Interviewer: What is the target?

Designer: A Streptomyces protein of peptidase inhibitor family I36, possibly just one domain of it.

Interviewer: The binder is a nanobody, numbered sequentially along its chain.

The target sequence is: MRVQLATLGSAAALVLALGTASAQPASAAPAAGWDRCPNGYFCIFDGVDGNGTIAWFRSGSPDLRGQSMDNRTSSYWNRNGDQWALYDGYNYGSGCFTVHSGARANLPSRFPSLDNVFSSLQKGGCG

The starting nanobody is: QVQLQESGGGLVQPGGSLRLSCAASGTIFSRSYFGWYRQAPGKERELVASIGFKGKTYYAESVEGRFTISRDNVKNTLYLQMNSLKPEDTAMYYCRDESRDSWGQGTQVTVSS

Modelled complex:
């Protein structure tokens, strides 16, 4: 019995509210995959196809050890409106890779030499 | 803006060798990731080799052991050494700055059979 509650952004329960026909709250969030990346964020994943550990950002991280993602990125999705830079050094150092707004890719298949190498990232391209 | 110019293509007999060069202009070559791609007539463009930092390189199975990608950060130049060339290596070869998603115009390699 998994069906107990449903509601949206806020919540859980529902349902007894009246007022208007409320849309049922959304279905359960995906357990894996790309759709875990919230709209408006830049997302990285340690698996392909948006699987595995996720981290998401609005401005960046100078050290991906803080998100347990250092040298672990294998896919990304930029749902943010700006381009972003991924760096294989800490503090935005060393090599730099630009991800345009809307871009989504699996590193092992599309950019295999960049799989599991990134250590920092921030909003804005590689300059 | 990064600008990329390939050279070194040409006509070669099977078993021969060529070295492709890609001269980059711009101030960020030493921080950029690069790859070589190729496109044969009627085929999709495919990744041939790429080079990152920390010694990480990639080669397509069809070229591994025969092609070597390298970079010279003093000359801002990417290279592809192609040995033991086969007719199926015939294609237009492109360099790409993967950091900025920029492409060169290509250089033709033709291996006569």
């Amino acid at each position: 019995m998994r069906v107990q509650l449903a509601t949206l952004g806020s919540a859980a329960a529902l349902v007894l509210a009246l007022g208007t026909a409320s849309a049922q709250p959304a279905s359960a969030a995906p357990a894996a995959g790309w759709d875990r990346c919230p709209n408006g964020y830049f997302c990285i994943f340690d698996g392909v196809d948006g699987n595995g550990t996720i981290a998401w950002f609005r401005s960046g991280s100078p050290d991906l050890r803080g998100q347990s993602m250092d040298n672990r990125t294998s896919s990304y999705w930029n749902r943010n409106g700006d381009q972003w830079a991924l760096y294989d050094g800490y503090n935005y150092g060393s090599g730099c890779f630009t991800v345009h707004s809307g871009a989504r890719a699996n590193l092992p298949s599309r950019f295999p030499s960049l799989d599991n190498v990134f250590s920092s990232l921030q909003k804005g391209g590689c300059g | 803006q990064v600008q990329l110019q390939e050279s070194g293509g040409g006509l070669v007999q099977p078993g021969g060798s060529l070295r492709l060069s890609c001269a980059a202009s711009g101030t960020i070559f030493s921080r950029s990731y690069f790859g070589w791609y190729r496109q044969a007539p009627g085929k999709e463009r495919e990744l041939v080799a790429s080079i990152g930092f920390k010694g990480k390189t990639y080669y397509a199975e069809s070229v591994e052991g025969r092609f070597t990608i390298s970079r010279d950060n003093v000359k801002n130049t990417l290279y592809l050494q192609m040995n033991s060339l086969k007719p199926e290596d015939t294609a237009m070869y492109y360099c790409r700055d993967e950091s900025r998603d920029s492409w060169g115009q290509g250089t033709q390699v033709t291996v006569s059979s």

Where is the site?

Designer: It spans the target's strand from Cys96 to Thr98, a helical stretch around Pro112 and Ser113, and loops carrying Asp88 and Gly95. Every structure and outcome here is a computed prediction, with no measurement behind it.

Interviewer: The binder's Tyr58, in CDR2, rests on target Pro112. Is p.Tyr58Lys deleterious to binding?

Designer: Yes, severely, by prediction. No reliable pose emerges. A flexible, charged chain probably makes a poor cover for the proline ring.

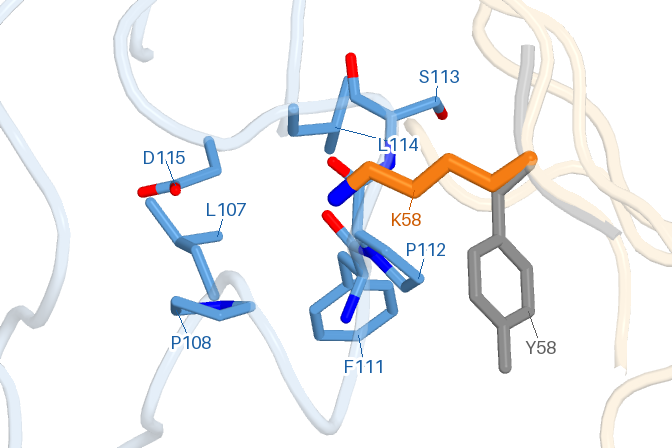
The p.Tyr58Lys variant laid onto the earlier pose near target Pro112 and Ser113, with the old side chain gray, the new one orange and target residues blue. In every panel, a dashed line is a polar contact in that particular model; the description keeps to bonds found in a majority of the models.

Interviewer: In CDR3, Ser99 hydrogen-bonds to target Cys96 and Thr98. Does binding rise after p.Ser99Ala?

Designer: No, predicted binding falls sharply, and the docking becomes uncertain. Alanine lacks the hydroxyl that reaches the target's Cys96 backbone, which may anchor the loop to the strand.

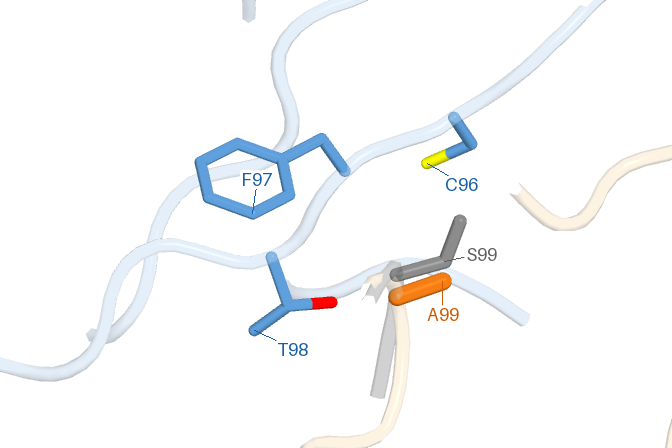
The p.Ser99Ala mutation beside target Cys96, Phe97 and Thr98.

Interviewer: Back at Tyr58, over target Pro112, is p.Tyr58His a good idea or a bad one?

Designer: A bad one; modelled affinity drops steeply, with no dependable pose. Histidine's smaller, more polar ring may suit that nonpolar surface less well.

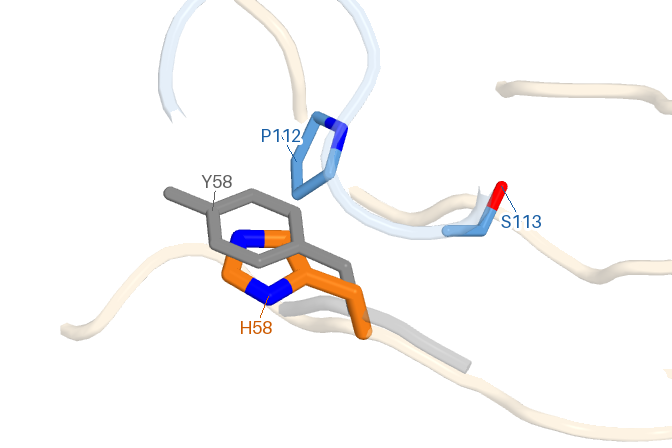
The p.Tyr58His mutation near target Pro112 and Ser113.

Interviewer: CDR2's Ser50 hydrogen-bonds to target Ser113. Would ordering p.Ser50Lys give me a better binder?

Designer: No, a far worse one is expected, and its placement is unresolved. Lysine is probably too long for so close an approach to the helix.

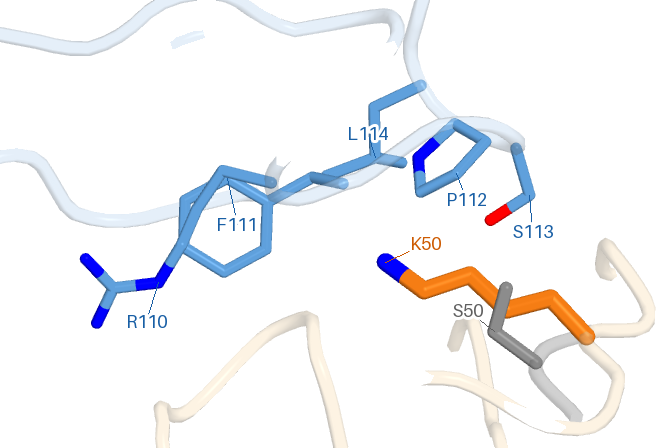
The p.Ser50Lys mutation facing target Arg110 through Leu114.

Interviewer: CDR1's Tyr33 hydrogen-bonds to target Asp88 and lies against Gly95, Cys96, Phe97 and Leu114. CDR2's Gly55 has no steady contact, and CDR3's Glu98 meets target Phe111. Is p.Tyr33Phe + p.Gly55Ser + p.Glu98Ile an upgrade or a downgrade?

Designer: A predicted upgrade, and it becomes the running best. Phe33 trades the Asp88 hydrogen bond for packing, keeps its other neighbours and adds target Phe118. Ile98 touches target Phe97 and Phe111, while Ser55 has no lasting partner. Nonpolar side chains plausibly suit this aromatic patch, though no single mutation can take the credit.

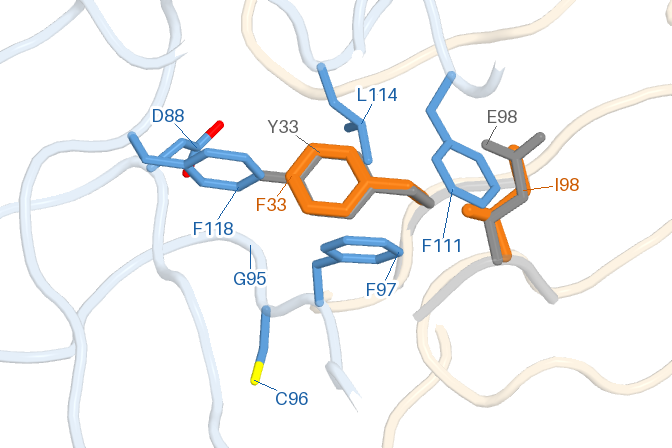
The p.Tyr33Phe + p.Glu98Ile mutations among target Asp88, Phe97, Phe111, Leu114 and Phe118.

Interviewer: CDR2's Phe53 covers target Asp88, Ser94 and Gly95, Ile98 meets the target's phenylalanines, and Ser99 holds its strand. Is p.Phe53Tyr + p.Ile98Arg + p.Ser99Asn deleterious?

Designer: Yes, strongly so in the prediction, which finds no convincing pose. Charge in the aromatic patch or the loss of Ser99 could be responsible, but the effects are entangled.

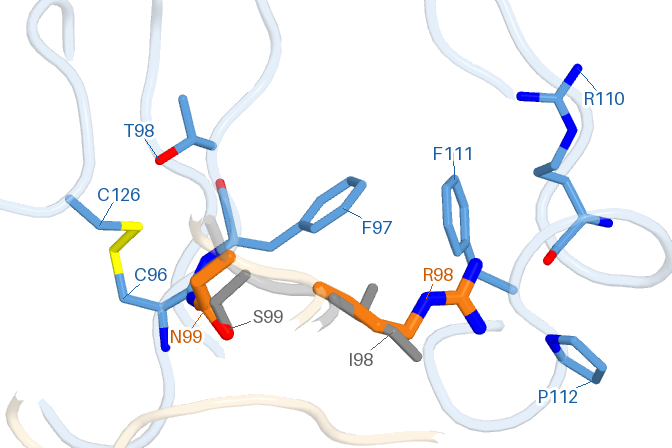
The p.Ile98Arg + p.Ser99Asn mutations laid onto the earlier pose near target Phe97, Thr98 and Phe111.

Interviewer: Tyr58 still sits on target Pro112. Does binding rise after p.Tyr58Phe?

Designer: No, computed binding stays flat, so tyrosine remains. Phenylalanine covers Pro112 too, suggesting that the ring matters and the hydroxyl is dispensable.

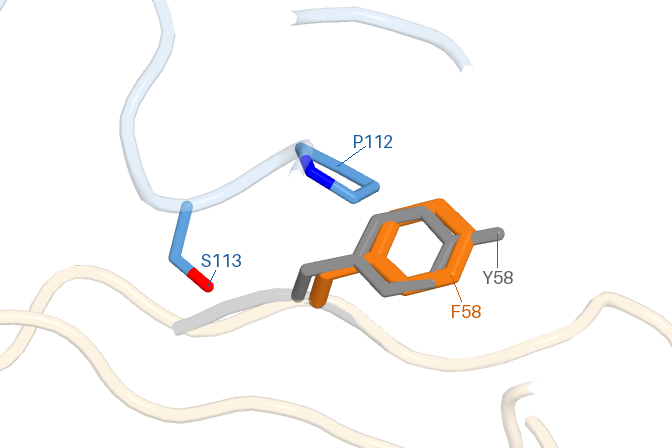
The p.Tyr58Phe mutation beside target Pro112 and Ser113.

Interviewer: CDR2's Lys56 lies along target Ser113 and Val117 and hydrogen-bonds to the Asp115 backbone. Good idea or bad, p.Lys56Ser?

Designer: Bad; predicted binding drops. Serine only grazes target Ser113, and seems too short to replace lysine's contacts in this design.

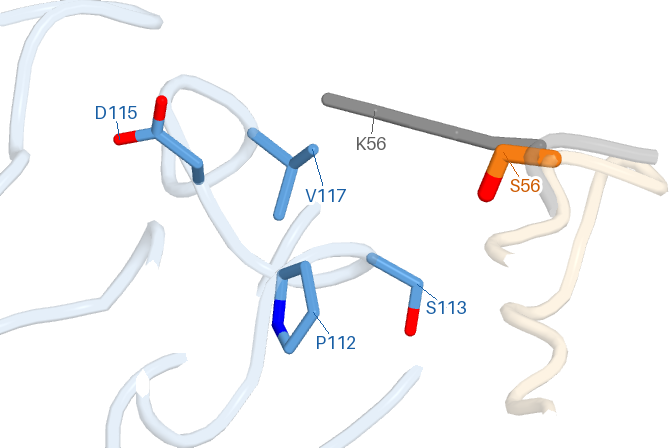
The p.Lys56Ser mutation near target Ser113, Asp115 and Val117.

Interviewer: CDR1's Ser32 has no steady target contact. Would p.Ser32Leu give me a better binder?

Designer: Yes, a better one is predicted, and it is the new running best. Leucine has no stable contact either, so the interface doesn't explain the gain. It might steady the loop carrying the binder's Arg31 and Phe33.

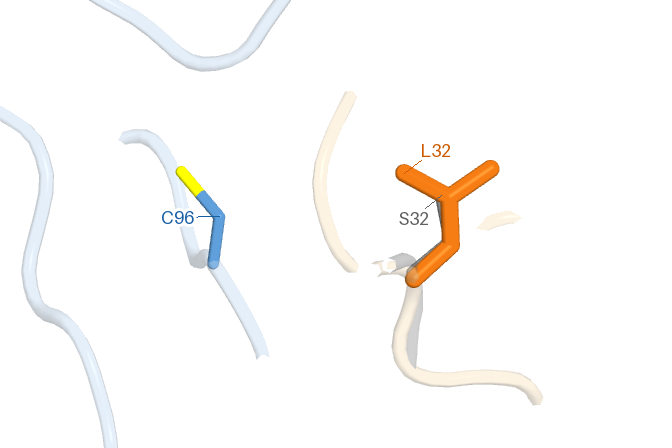
The p.Ser32Leu mutation with target Cys96.

Interviewer: CDR1's Phe34 has no lasting target partner, Phe53 meets target Asp88 and Gly95, and Tyr58 meets Pro112. Upgrade or downgrade, p.Phe34Met + p.Phe53Thr + p.Tyr58His?

Designer: A modelled downgrade. Met34 stays off the target, Thr53 hydrogen-bonds to target Asp88 and touches Gly95, and His58 does rest on Pro112 here. Lost aromatic surface may outweigh the new bond, but the blame can't be apportioned.

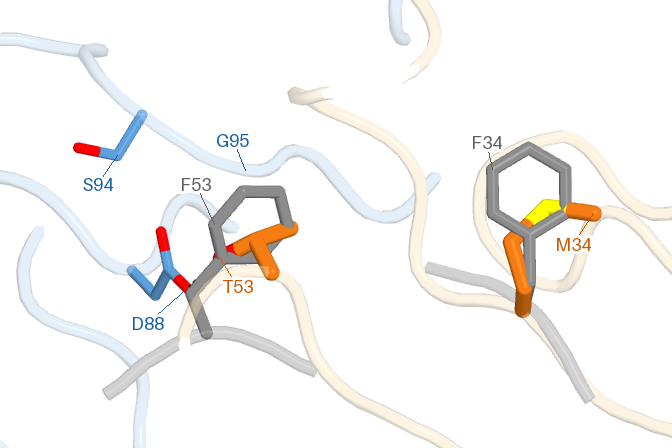
The p.Phe34Met + p.Phe53Thr mutations with target Asp88, Ser94 and Gly95.

Interviewer: CDR2's Gly52 just brushes target Ser113. Is p.Gly52Ala deleterious?

Designer: Yes, by prediction. Yet alanine presses against target Ser113, and the binder's Phe53 gains target Ser94. The contacts don't account for the loss; perhaps the loop needs glycine's backbone freedom.

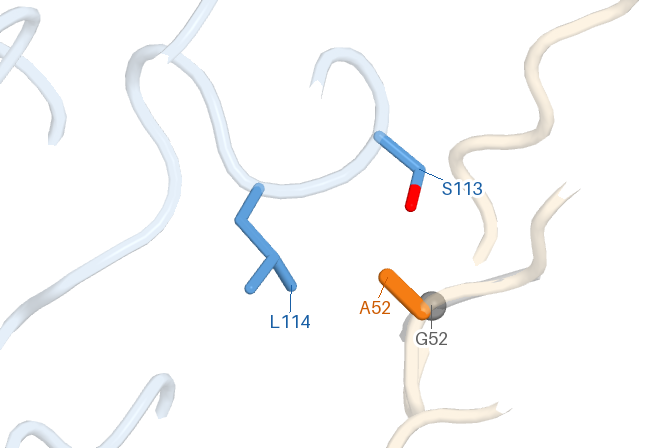
The p.Gly52Ala mutation beside target Ser113 and Leu114.

Interviewer: CDR3's Arg100 leans on target Cys126. Does binding rise after p.Arg100Lys?

Designer: No, it is predicted to fall. Lysine only skims target Thr98 and Cys126, and the binder's Phe33 loses target Phe118. The charge is unchanged, so arginine's broad, flat tip is probably what helps.

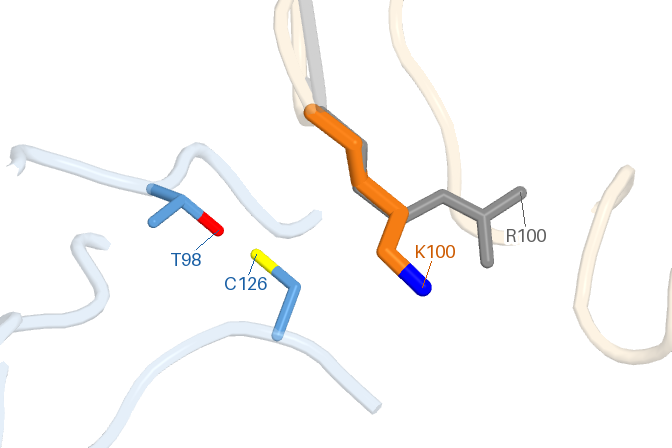
The p.Arg100Lys mutation near target Thr98 and Cys126.

Interviewer: CDR1's Arg31 hydrogen-bonds to the backbone of target Tyr92 and Ser94, and pairs main chains with Cys96. Is p.Arg31Asn a good idea?

Designer: A bad one; expected affinity plunges and no pose is trustworthy. Asparagine can donate hydrogen bonds, but likely cannot reach that target loop.

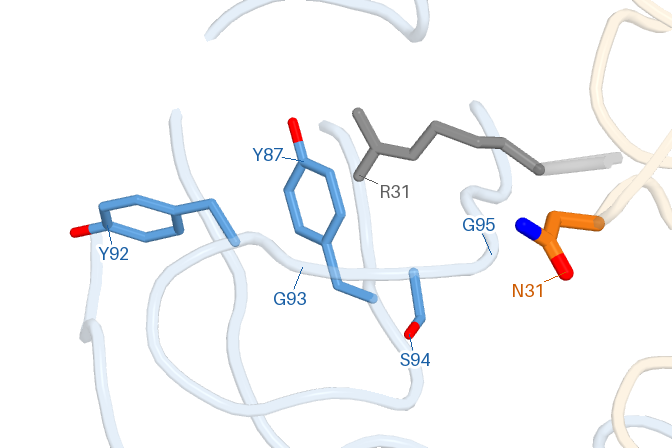
The p.Arg31Asn mutation by target Tyr92, Gly93 and Ser94.

Interviewer: Ser99 remains bonded to target Cys96 and Thr98. Would ordering p.Ser99Tyr get me a better binder?

Designer: No, a much worse one is predicted, without a settled pose. Tyrosine has a hydroxyl, but on a bulky ring. With the alanine result, this suggests the spot needs both small size and a hydrogen-bond donor.

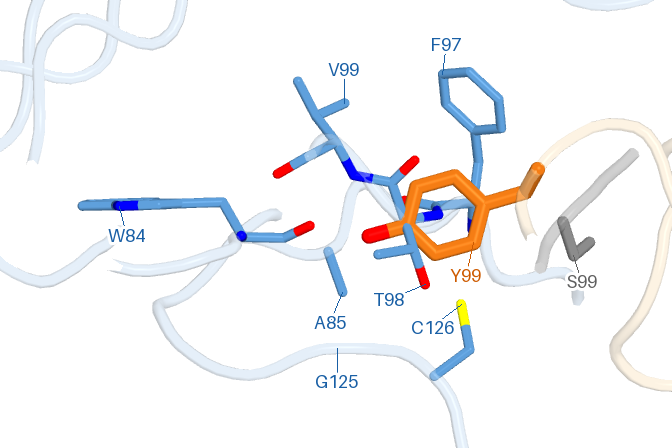
The p.Ser99Tyr variant laid onto the earlier pose near target Phe97, Thr98 and Cys126.

Interviewer: CDR2's Thr57 makes glancing contact with target Ser113. Is p.Thr57Pro an upgrade or a downgrade?

Designer: A computed upgrade, carried forward as the running best. Proline has no steady contact, but its neighbours shift. The binder's Ser50 backbone and Ser55 gain hydrogen bonds to target Ser113, and Lys54 settles against target Val117. Lys56 gives up its Ser113 contact and Asp115 bond, so those aren't indispensable. Proline may stiffen the loop in a shape that fits the helix.

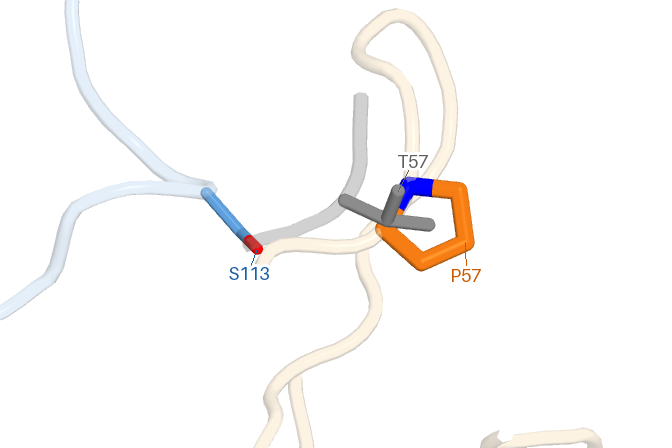
The p.Thr57Pro mutation with target Ser113.

Interviewer: The binder's Arg96, in CDR3, sits near target Arg110, a like charge. Is p.Arg96Glu deleterious?

Designer: Yes, the prediction is weaker binding. Glutamate forms no salt bridge or other steady target contact. Removing repulsion ought to help, so the contacts leave this unexplained; arginine may support the binder's own loop.

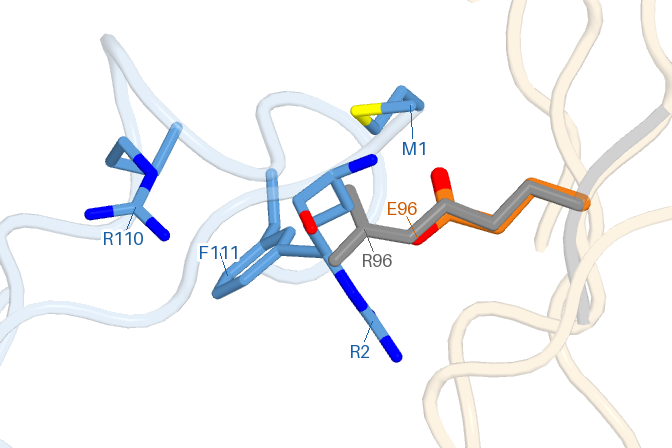
The p.Arg96Glu mutation with target Arg110 and Phe111.

Interviewer: CDR1's Ile28 grazes target Gly127. Does binding rise after p.Ile28Leu?

Designer: No, modelled binding holds steady, and isoleucine stays. Leucine sits more fully against Gly127, but contact with the target's chain end probably adds little.

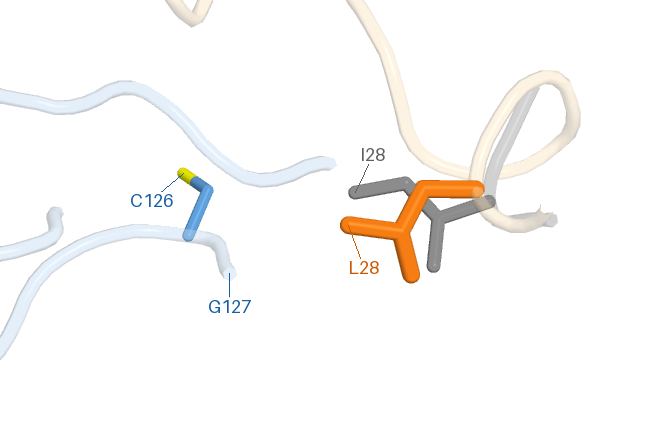
The p.Ile28Leu mutation near target Cys126 and Gly127.

Interviewer: Phe33 fills the patch around target Phe97, Ser50 bonds to target Ser113, and Tyr58 covers Pro112. Good idea or bad, p.Phe33Trp + p.Ser50Asp + p.Tyr58Ala?

Designer: Bad; predicted affinity drops heavily. Trp33 keeps the same partners, Asp50 still hydrogen-bonds to target Ser113, and both Asp50 and Ala58 touch Pro112 and Ser113. However, the binder's Phe53 exchanges target Asp88 for Ser94, and Lys54 loses its bonds to target Asn71 and Val117. Added bulk, a buried charge or the missing ring could each be the cause.

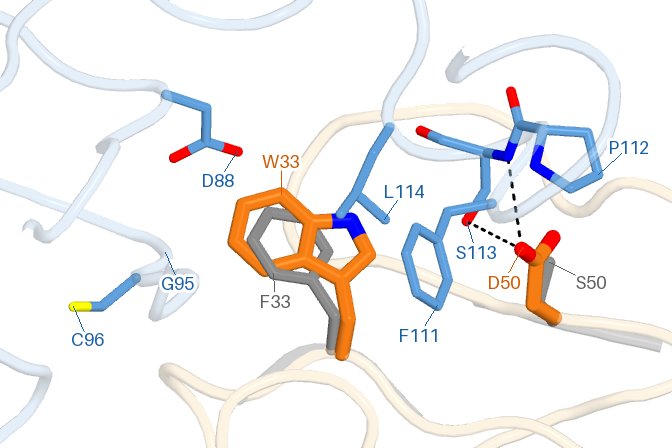
The p.Phe33Trp + p.Ser50Asp mutations among target Asp88, Cys96, Pro112 and Ser113.

Interviewer: In CDR2, Ile51 brushes target Ser113, Phe53 meets Asp88 and Gly95, and Ser55 bonds to the Ser113 backbone. Would p.Ile51Phe + p.Phe53Asp + p.Ser55Tyr give me a better binder?

Designer: No, a far worse one is expected. Phe51 still only brushes target Ser113, Asp53 hardly reaches Asp88, and Tyr55 swaps its hydrogen bond for contact with Val117. The binder's Phe33 also loses target Phe118, and Ser50 its backbone bond to Ser113. Repulsion between the aspartates is plausible, but isn't isolated here.

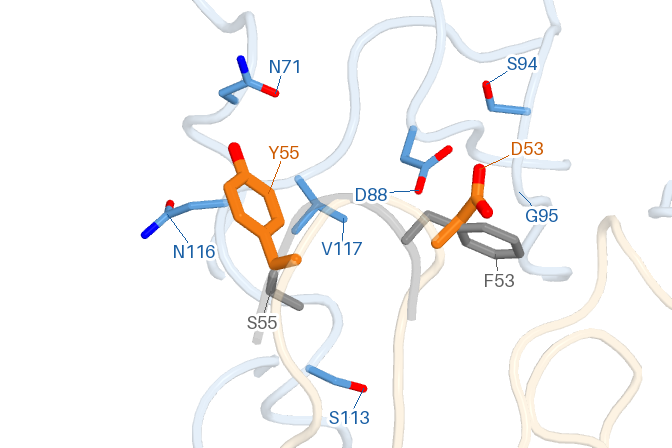
The p.Phe53Asp + p.Ser55Tyr mutations near target Asp88, Gly95, Ser113 and Val117.

Interviewer: Which design is best overall?

Designer: The one carrying p.Ser32Leu + p.Tyr33Phe + p.Gly55Ser + p.Thr57Pro + p.Glu98Ile. It is predicted to bind far better than the start, with a confidently modelled interface.

Its sequence is: QVQLQESGGGLVQPGGSLRLSCAASGTIFSRLFFGWYRQAPGKERELVASIGFKSKPYYAESVEGRFTISRDNVKNTLYLQMNSLKPEDTAMYYCRDISRDSWGQGTQVTVSS

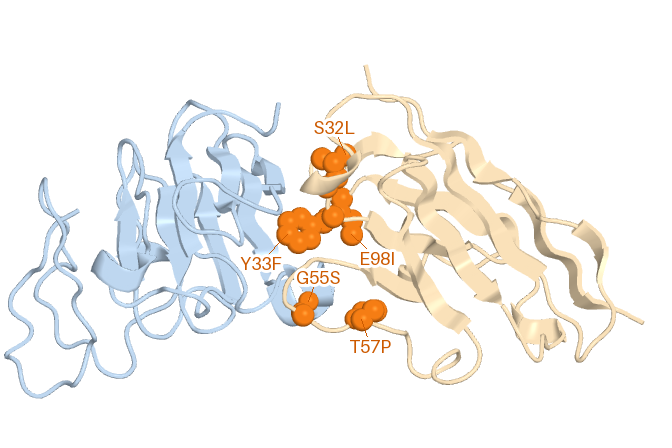
The whole final complex, with the target pale blue, the binder pale orange and side chains that differ from the start as orange spheres.

Interviewer: What does this target want from a binder?

Designer: The predictions favor a nonpolar centre with well-placed hydrogen bonds around it. The binder's Phe33 and Ile98, which arrive together, cover the patch around target Phe97. Tyrosine or phenylalanine at binder position 58 covers target Pro112, and Phe53 lies over target Asp88 and Gly95.

Among polar residues, they favor long Arg31 for the target's loop backbone, small Ser99 for its strand, and Ser50 and Ser55 for target Ser113. The binder's Lys54 reaches target Asn71, Asp88, Val117 and Ser119, though it is never varied. Leu32 and Pro57 seem to help indirectly, perhaps through loop shape.

They argue against shortening the binder's Arg31 or Lys56, putting lysine at 50 or 58, and replacing Gly52, Arg96, Ser99 or Arg100. Extra contacts or tidier charge pairing alone don't guarantee better predicted binding.